The starting design is an antibody Fv set against a largely helical face of the putative pterin-4-alpha-carbinolamine dehydratase from Thermosynechococcus vestitus. Nothing here rests on binding measurements: every structure and outcome is a prediction.

Target sequence: MAERLSPADIEAQLANLPGWKQVGDRLEQTFTFKDFLGSIAFVNRLVDPAEQAGHHPDLSISWNRVTVCLTTHDVGGITQKDIDLAKVISNLAVV

Starting Fv: VH: QVQLVQSGAEVKKPGASVKVSCKAFGYNLTDHMIHWVRQAPGQGLEWVGWILPDIGMTNYAQKFQGRVTMTRDTSISTAYMELSRLRSDDTAVYYCARLDLQNPDRNIWGQGTMVTVSS VL: DIQMTQSPSSVSASVGDRVTIACRASESIISYVNWYQQRPGKAPQLLIYASDDLVSGVPSRFSGSGSGTDFTLTINSLQPEDFATYYCQQYYGSRLTFGGGTKLEIK

H: and L: mark the binder's heavy and light chains, and unprefixed residues belong to the target. Numbering is sequential along each chain.

In CDR-H2, H:Leu52 and H:Met57 cover Val88, while H:Asp54 forms a salt bridge with Lys87. H:Met33 in CDR-H1 rests on Asn91, and CDR-H3 reaches Ala93 and Val94 in the target's tail. CDR-L1 lies over Leu37 and Ala41, and CDR-L3 meets Asp48 through L:Ser94 and L:Arg95. Each round mutates the parent, meaning the best design so far.

Round 1 tries H:Leu52Gln, and computed binding goes down. Glutamine keeps leucine's contact with Val88 and adds a hydrogen bond to Asn91, but Lys87 switches its salt bridge from H:Asp54 to H:Asp31. The new bonds apparently do not repay the losses in this parent, so leucine stays.

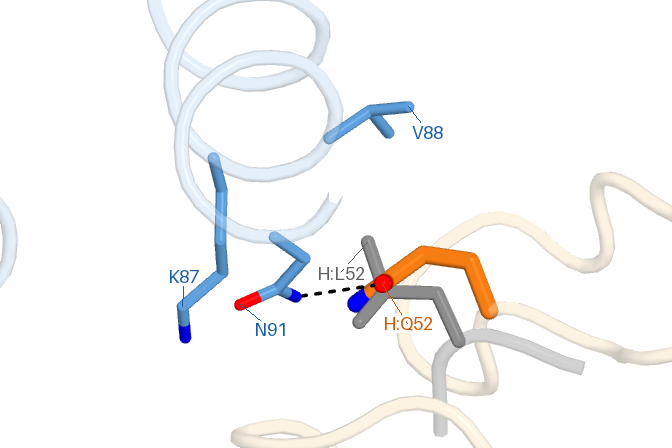
H:Leu52Gln beside Lys87, Val88 and Asn91, with the old side chain gray, the new one orange and target residues blue. These views use one predicted model apiece and draw its polar contacts as dashes; the text goes by what most predictions agree on, which may be fewer bonds.

Round 2, L:Arg95Ser, is heavily disfavored by the calculation. Arginine pairs with Asp48, and a short, neutral serine can match neither its reach nor its charge. The mutant has no reliable placement on the target, which suggests that this salt bridge is an anchor. Arginine is retained.

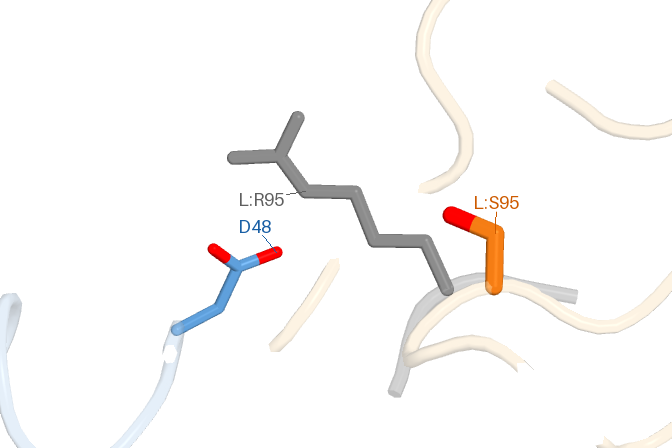
L:Arg95Ser shown with Asp48.

With L:Tyr91Ile in round 3, the modelled interaction gets weaker. The CDR-L3 tyrosine lies against Val94, whereas isoleucine only grazes Val94 and Arg45. H:Gln102 also loses its hydrogen bonds to the target backbone. The shorter, branched side chain probably reaches neither partner well, and it is dropped.

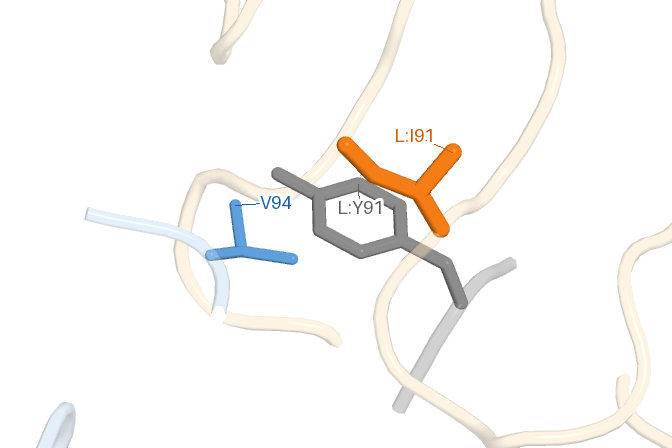
L:Tyr91Ile shown with Val94.

Round 4 makes H:Asp54Ser, and computed binding goes down sharply. Serine hydrogen-bonds to Asp84 instead of pairing with Lys87, the pose shifts, and H:Ile55 and H:Met57 come off Asp84 and Val88, respectively. H:Asp31 picks up Lys87 without rescuing the design. The aspartate, which seems to help position CDR-H2, remains.

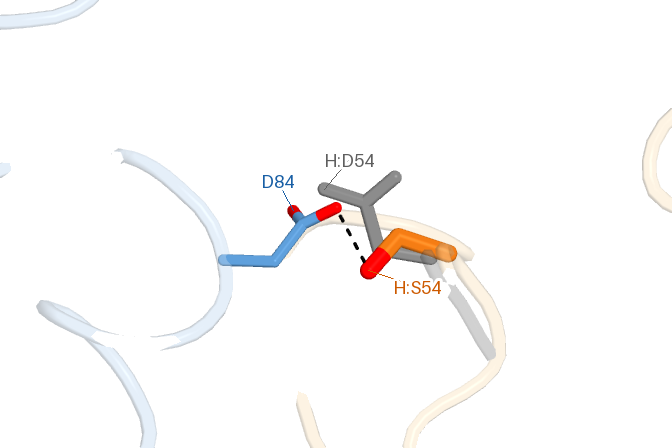
H:Asp54Ser near Asp84, with the old binder laid onto the new pose.

In round 5, H:Asp100Leu is slightly favored by the calculation. Neither residue at this CDR-H3 position holds a consistent target contact, but H:Leu101 now reaches Leu92 and H:Gln102 reaches Val95. Any benefit is probably indirect, through how the loop settles once the charge is gone. This mutant becomes the parent.

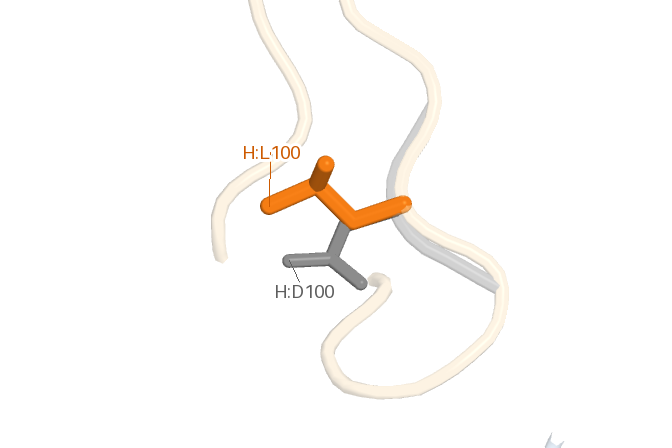
H:Asp100Leu, with no target residue near enough to draw.

Round 6 tests H:Asp54Glu, and the modelled interaction gets weaker. Glutamate keeps both the contact and the salt bridge with Lys87, while contacts around the target's tail rearrange and L:Tyr91 loses a backbone hydrogen bond to Arg45. The local contacts do not explain the loss, though the extra length may fit less well. Aspartate stays.

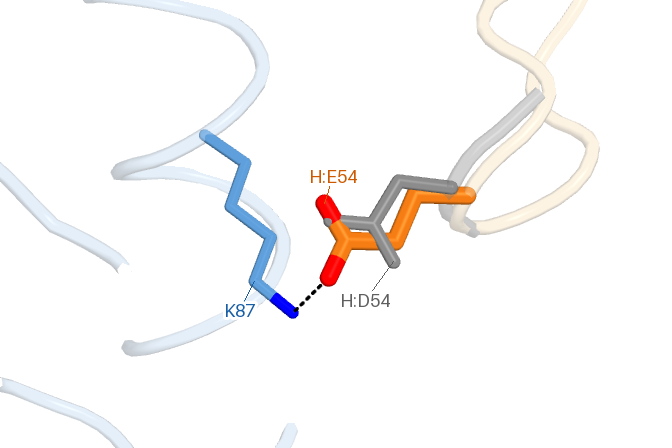
H:Asp54Glu beside Lys87.

Round 7 brings L:Tyr92Pro, and computed binding goes up. Tyrosine touches Ala41 and hydrogen-bonds to Asn44 and, through its backbone, Arg45, while proline has no lasting target contact. Elsewhere, H:Met33 and H:Leu52 gain interactions with Asn91 and L:Ile30 reaches Ile40, though contacts with Lys87 and Leu92 are lost. Proline restricts the backbone and may shape CDR-L3 so that the other loops seat better. It is carried forward.

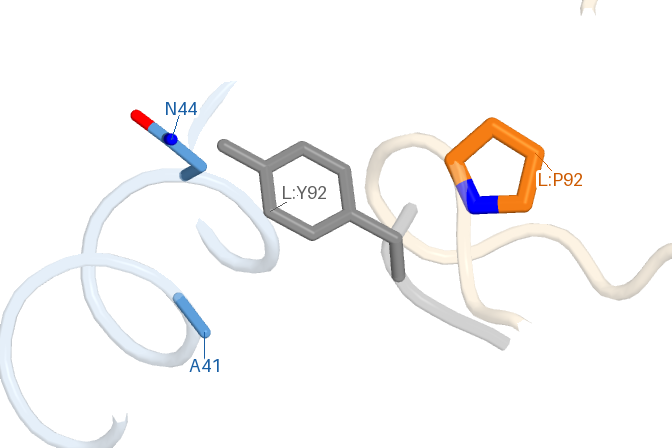
L:Tyr92Pro shown with Ala41 and Asn44.

L:Tyr32Asn, in round 8, is disfavored by the calculation. By now this CDR-L1 tyrosine spreads across Lys34, Leu37 and Gly38, with hydrogen bonds to Asp35 and the Gly38 backbone. Asparagine retains only Leu37, presumably because it lacks the ring's surface and the hydroxyl's reach. The parent keeps tyrosine.

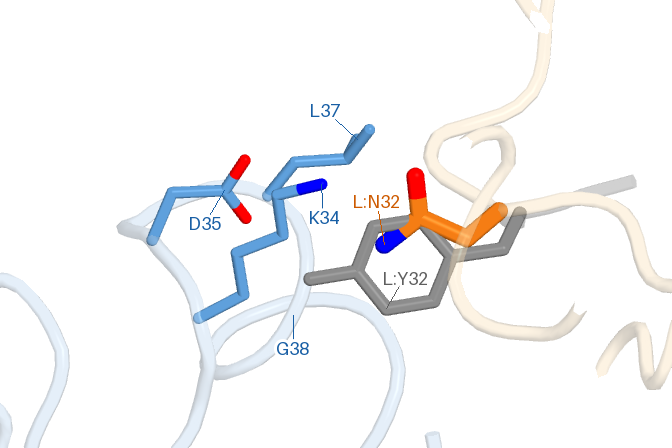
L:Tyr32Asn with Lys34, Asp35, Leu37 and Gly38.

Round 9, H:Leu100Met, leaves computed binding about level. Methionine settles against Val94, which leucine only brushes, and H:Pro104 gains Val95. The added contact brings no clear advantage, so leucine stays.

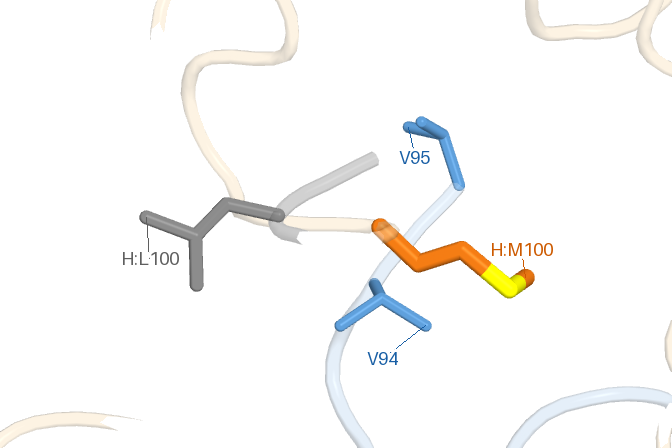
H:Leu100Met near Val94 and Val95.

After H:Gln102Arg in round 10, the modelled interaction is essentially unchanged. Glutamine rests on Val94, while arginine gives that up and skims Gln29. New contacts elsewhere, including H:Leu101 with Phe31, may compensate. The mutation is not kept.

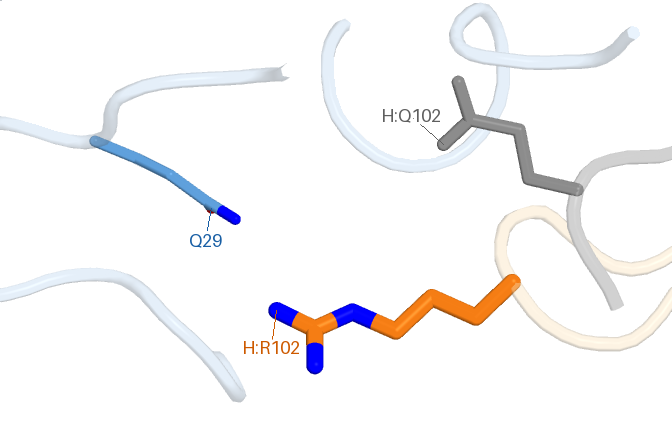
H:Gln102Arg near Gln29, with the old binder laid onto the new pose.

Round 11 tries L:Tyr91Glu, which is neither favored nor disfavored. Tyrosine's contact, here with Val95, gives way to a salt bridge with Arg45. Unlike the earlier isoleucine, glutamate finds a substitute partner, which may be why it breaks even. The parent is unchanged.

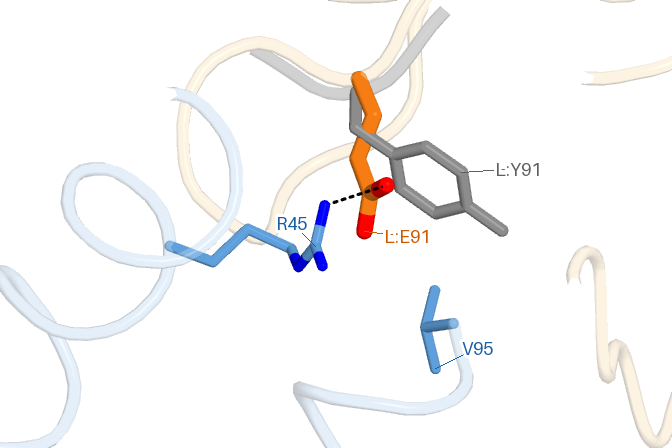
L:Tyr91Glu with Arg45 and Val95.

With H:Leu52Phe in round 12, the modelled interaction gets stronger. Phenylalanine keeps leucine's contacts with Val88 and Asn91 and extends to Lys87, while H:Met33 regains Leu92. H:Asp54 lies less closely against Lys87 but keeps the salt bridge. The broad ring plausibly covers this stretch of helix better than leucine, and the mutant becomes the parent.

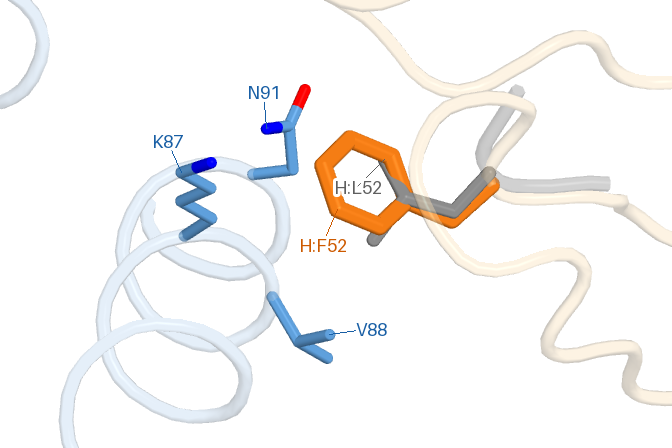
H:Leu52Phe beside Lys87, Val88 and Asn91.

Round 13 makes H:Met33Ala, and computed binding goes down. The backbone hydrogen bond to Asn91 survives, but the side-chain contacts with Asn91 and Leu92 disappear, as does that of H:Trp50 with Pro49. A lone methyl group likely leaves the site underfilled, so methionine remains.

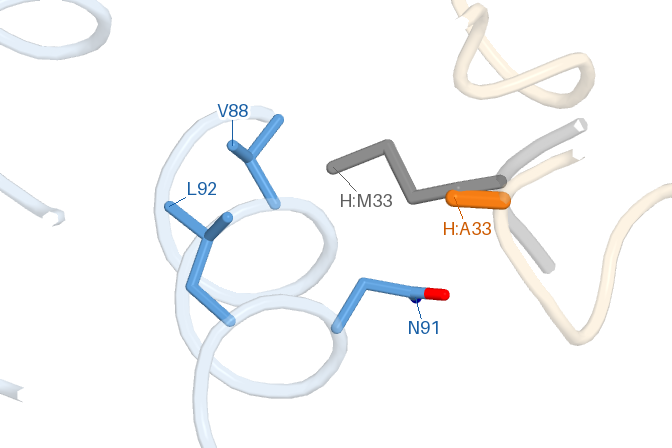
H:Met33Ala with Val88, Asn91 and Leu92.

H:Met33Leu, in round 14, makes little difference to the calculation. Leucine loses Leu92 but keeps both the backbone bond and the side-chain contact with Asn91, which appears to be enough. H:Trp50 leaves Pro49 here too, so that loss alone is unlikely to explain the alanine result. Methionine stays.

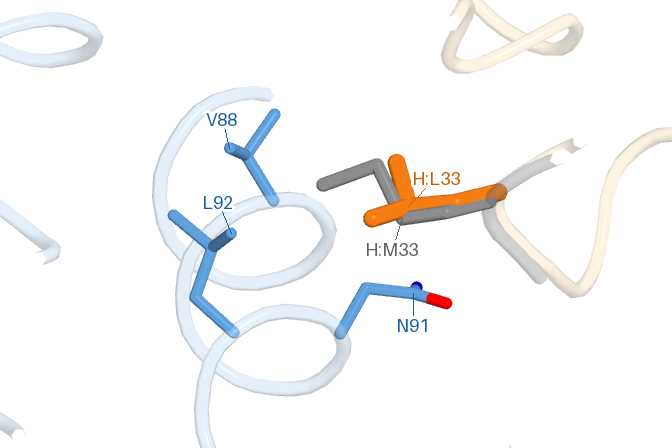
H:Met33Leu with Val88, Asn91 and Leu92.

Round 15 tests L:Ser31Ala, and computed binding holds about steady. Both residues sit at the fringe of Leu37 and Ala41, so this CDR-L1 hydroxyl seems to contribute little. Alanine is not adopted.

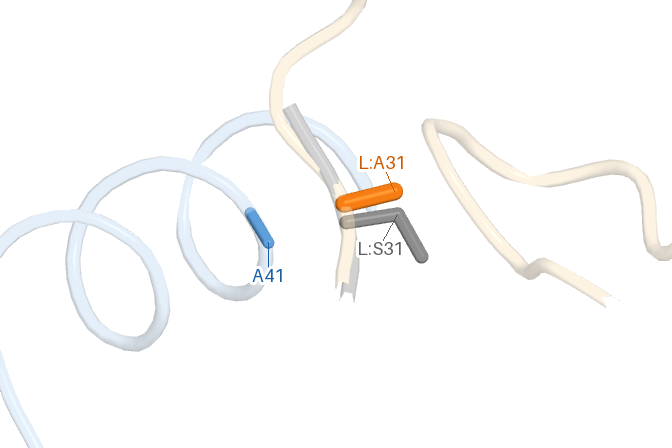
L:Ser31Ala near Ala41.

In round 16, H:Phe52Gln leaves the modelled interaction much as it was. Glutamine loses the ring's contact with Lys87, touches Val88 and hydrogen-bonds to Asn91, and Lys87 again trades H:Asp54 for H:Asp31. Rounds 1 and 12 would lead you to expect a loss. The contacts do not resolve this, although the intervening mutations may matter. Phenylalanine is retained.

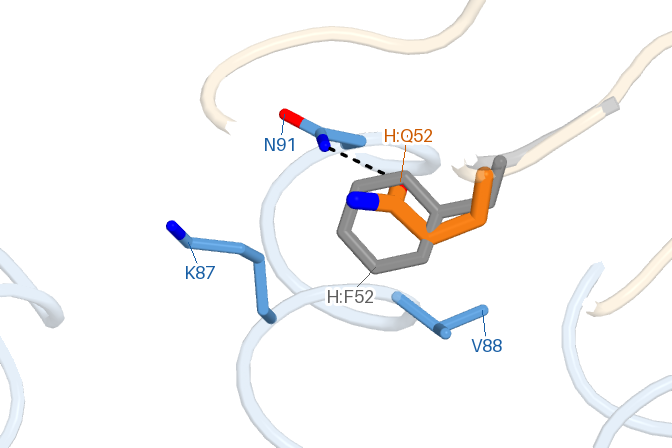
H:Phe52Gln beside Lys87, Val88 and Asn91.

Round 17, H:Leu29Phe, has no clear effect on computed binding. Neither CDR-H1 residue consistently reaches the target. H:Asp54 moves near the like-charged Asp84 at no evident cost, and the parent stands.

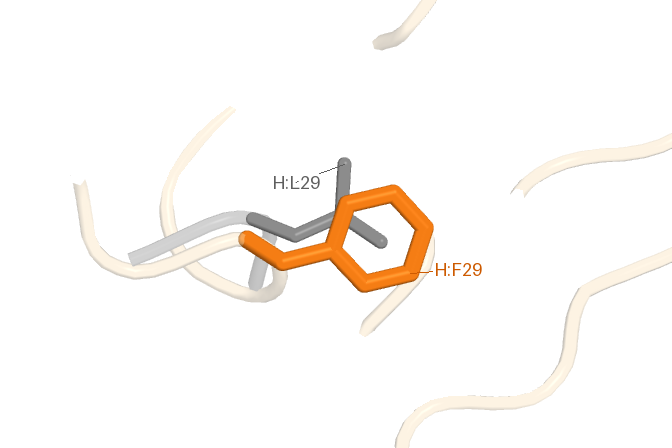
H:Leu29Phe, with no target residue near enough to draw.

Round 18 tries H:Met33Ile, and the calculation is roughly indifferent. Isoleucine preserves the backbone bond to Asn91 and the contacts with Asn91 and Leu92. Together with alanine and leucine, this suggests that hydrophobic bulk matters more here than exact shape. Methionine stays.

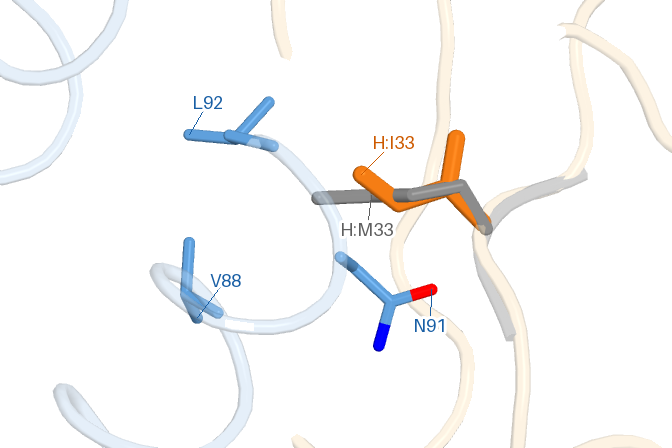
H:Met33Ile with Val88, Asn91 and Leu92.

The best design is the one from round 12, carrying H:Asp100Leu, L:Tyr92Pro and H:Leu52Phe. The calculation strongly favors it over the start, and its interface is predicted with confidence.

Final Fv: VH: QVQLVQSGAEVKKPGASVKVSCKAFGYNLTDHMIHWVRQAPGQGLEWVGWIFPDIGMTNYAQKFQGRVTMTRDTSISTAYMELSRLRSDDTAVYYCARLLLQNPDRNIWGQGTMVTVSS VL: DIQMTQSPSSVSASVGDRVTIACRASESIISYVNWYQQRPGKAPQLLIYASDDLVSGVPSRFSGSGSGTDFTLTINSLQPEDFATYYCQQYPGSRLTFGGGTKLEIK

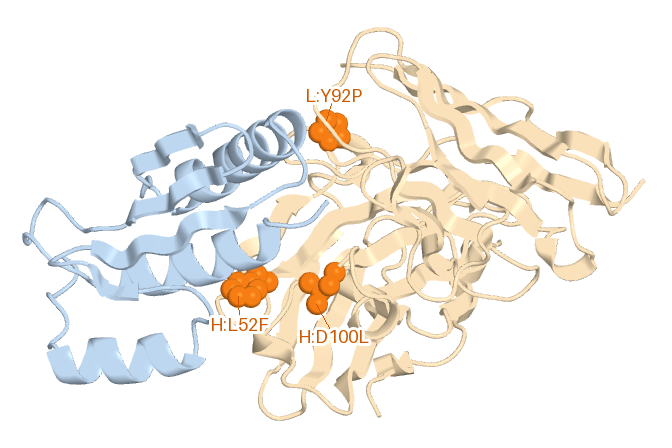
The final complex, with the target pale blue, the binder pale orange and side chains that differ from the start as orange spheres.

Against this target, the predictions favor hydrophobic cover over Val88, Asn91 and Leu92. That means methionine, leucine or isoleucine at H:33, with H:Met57 alongside. At H:52 they prefer phenylalanine to leucine, though glutamine does about as well in the final background. They also favor aspartate at H:54 facing Lys87, and arginine at L:95. That arginine is tested only in the starting design, and in the final model it is L:Ser94 that holds Asp48.

Elsewhere on the light chain, the predictions favor tyrosine at L:32 across Lys34 to Gly38, proline at L:92, and a residue at L:91 that engages the target's tail or Arg45, as tyrosine or glutamate can. L:Asp52 and L:Asp53 pair with Lys34 in the final model, but their contribution is untested. Leucine at H:100 is a slight plus, with methionine comparable, while H:29, H:102 and L:31 tolerate the mutations tried.

The changes to avoid, by these predictions, are trimming H:33 or L:32 to a small side chain, putting isoleucine at L:91, replacing the charge at H:54 or L:95 with serine, and lengthening H:54 to glutamate.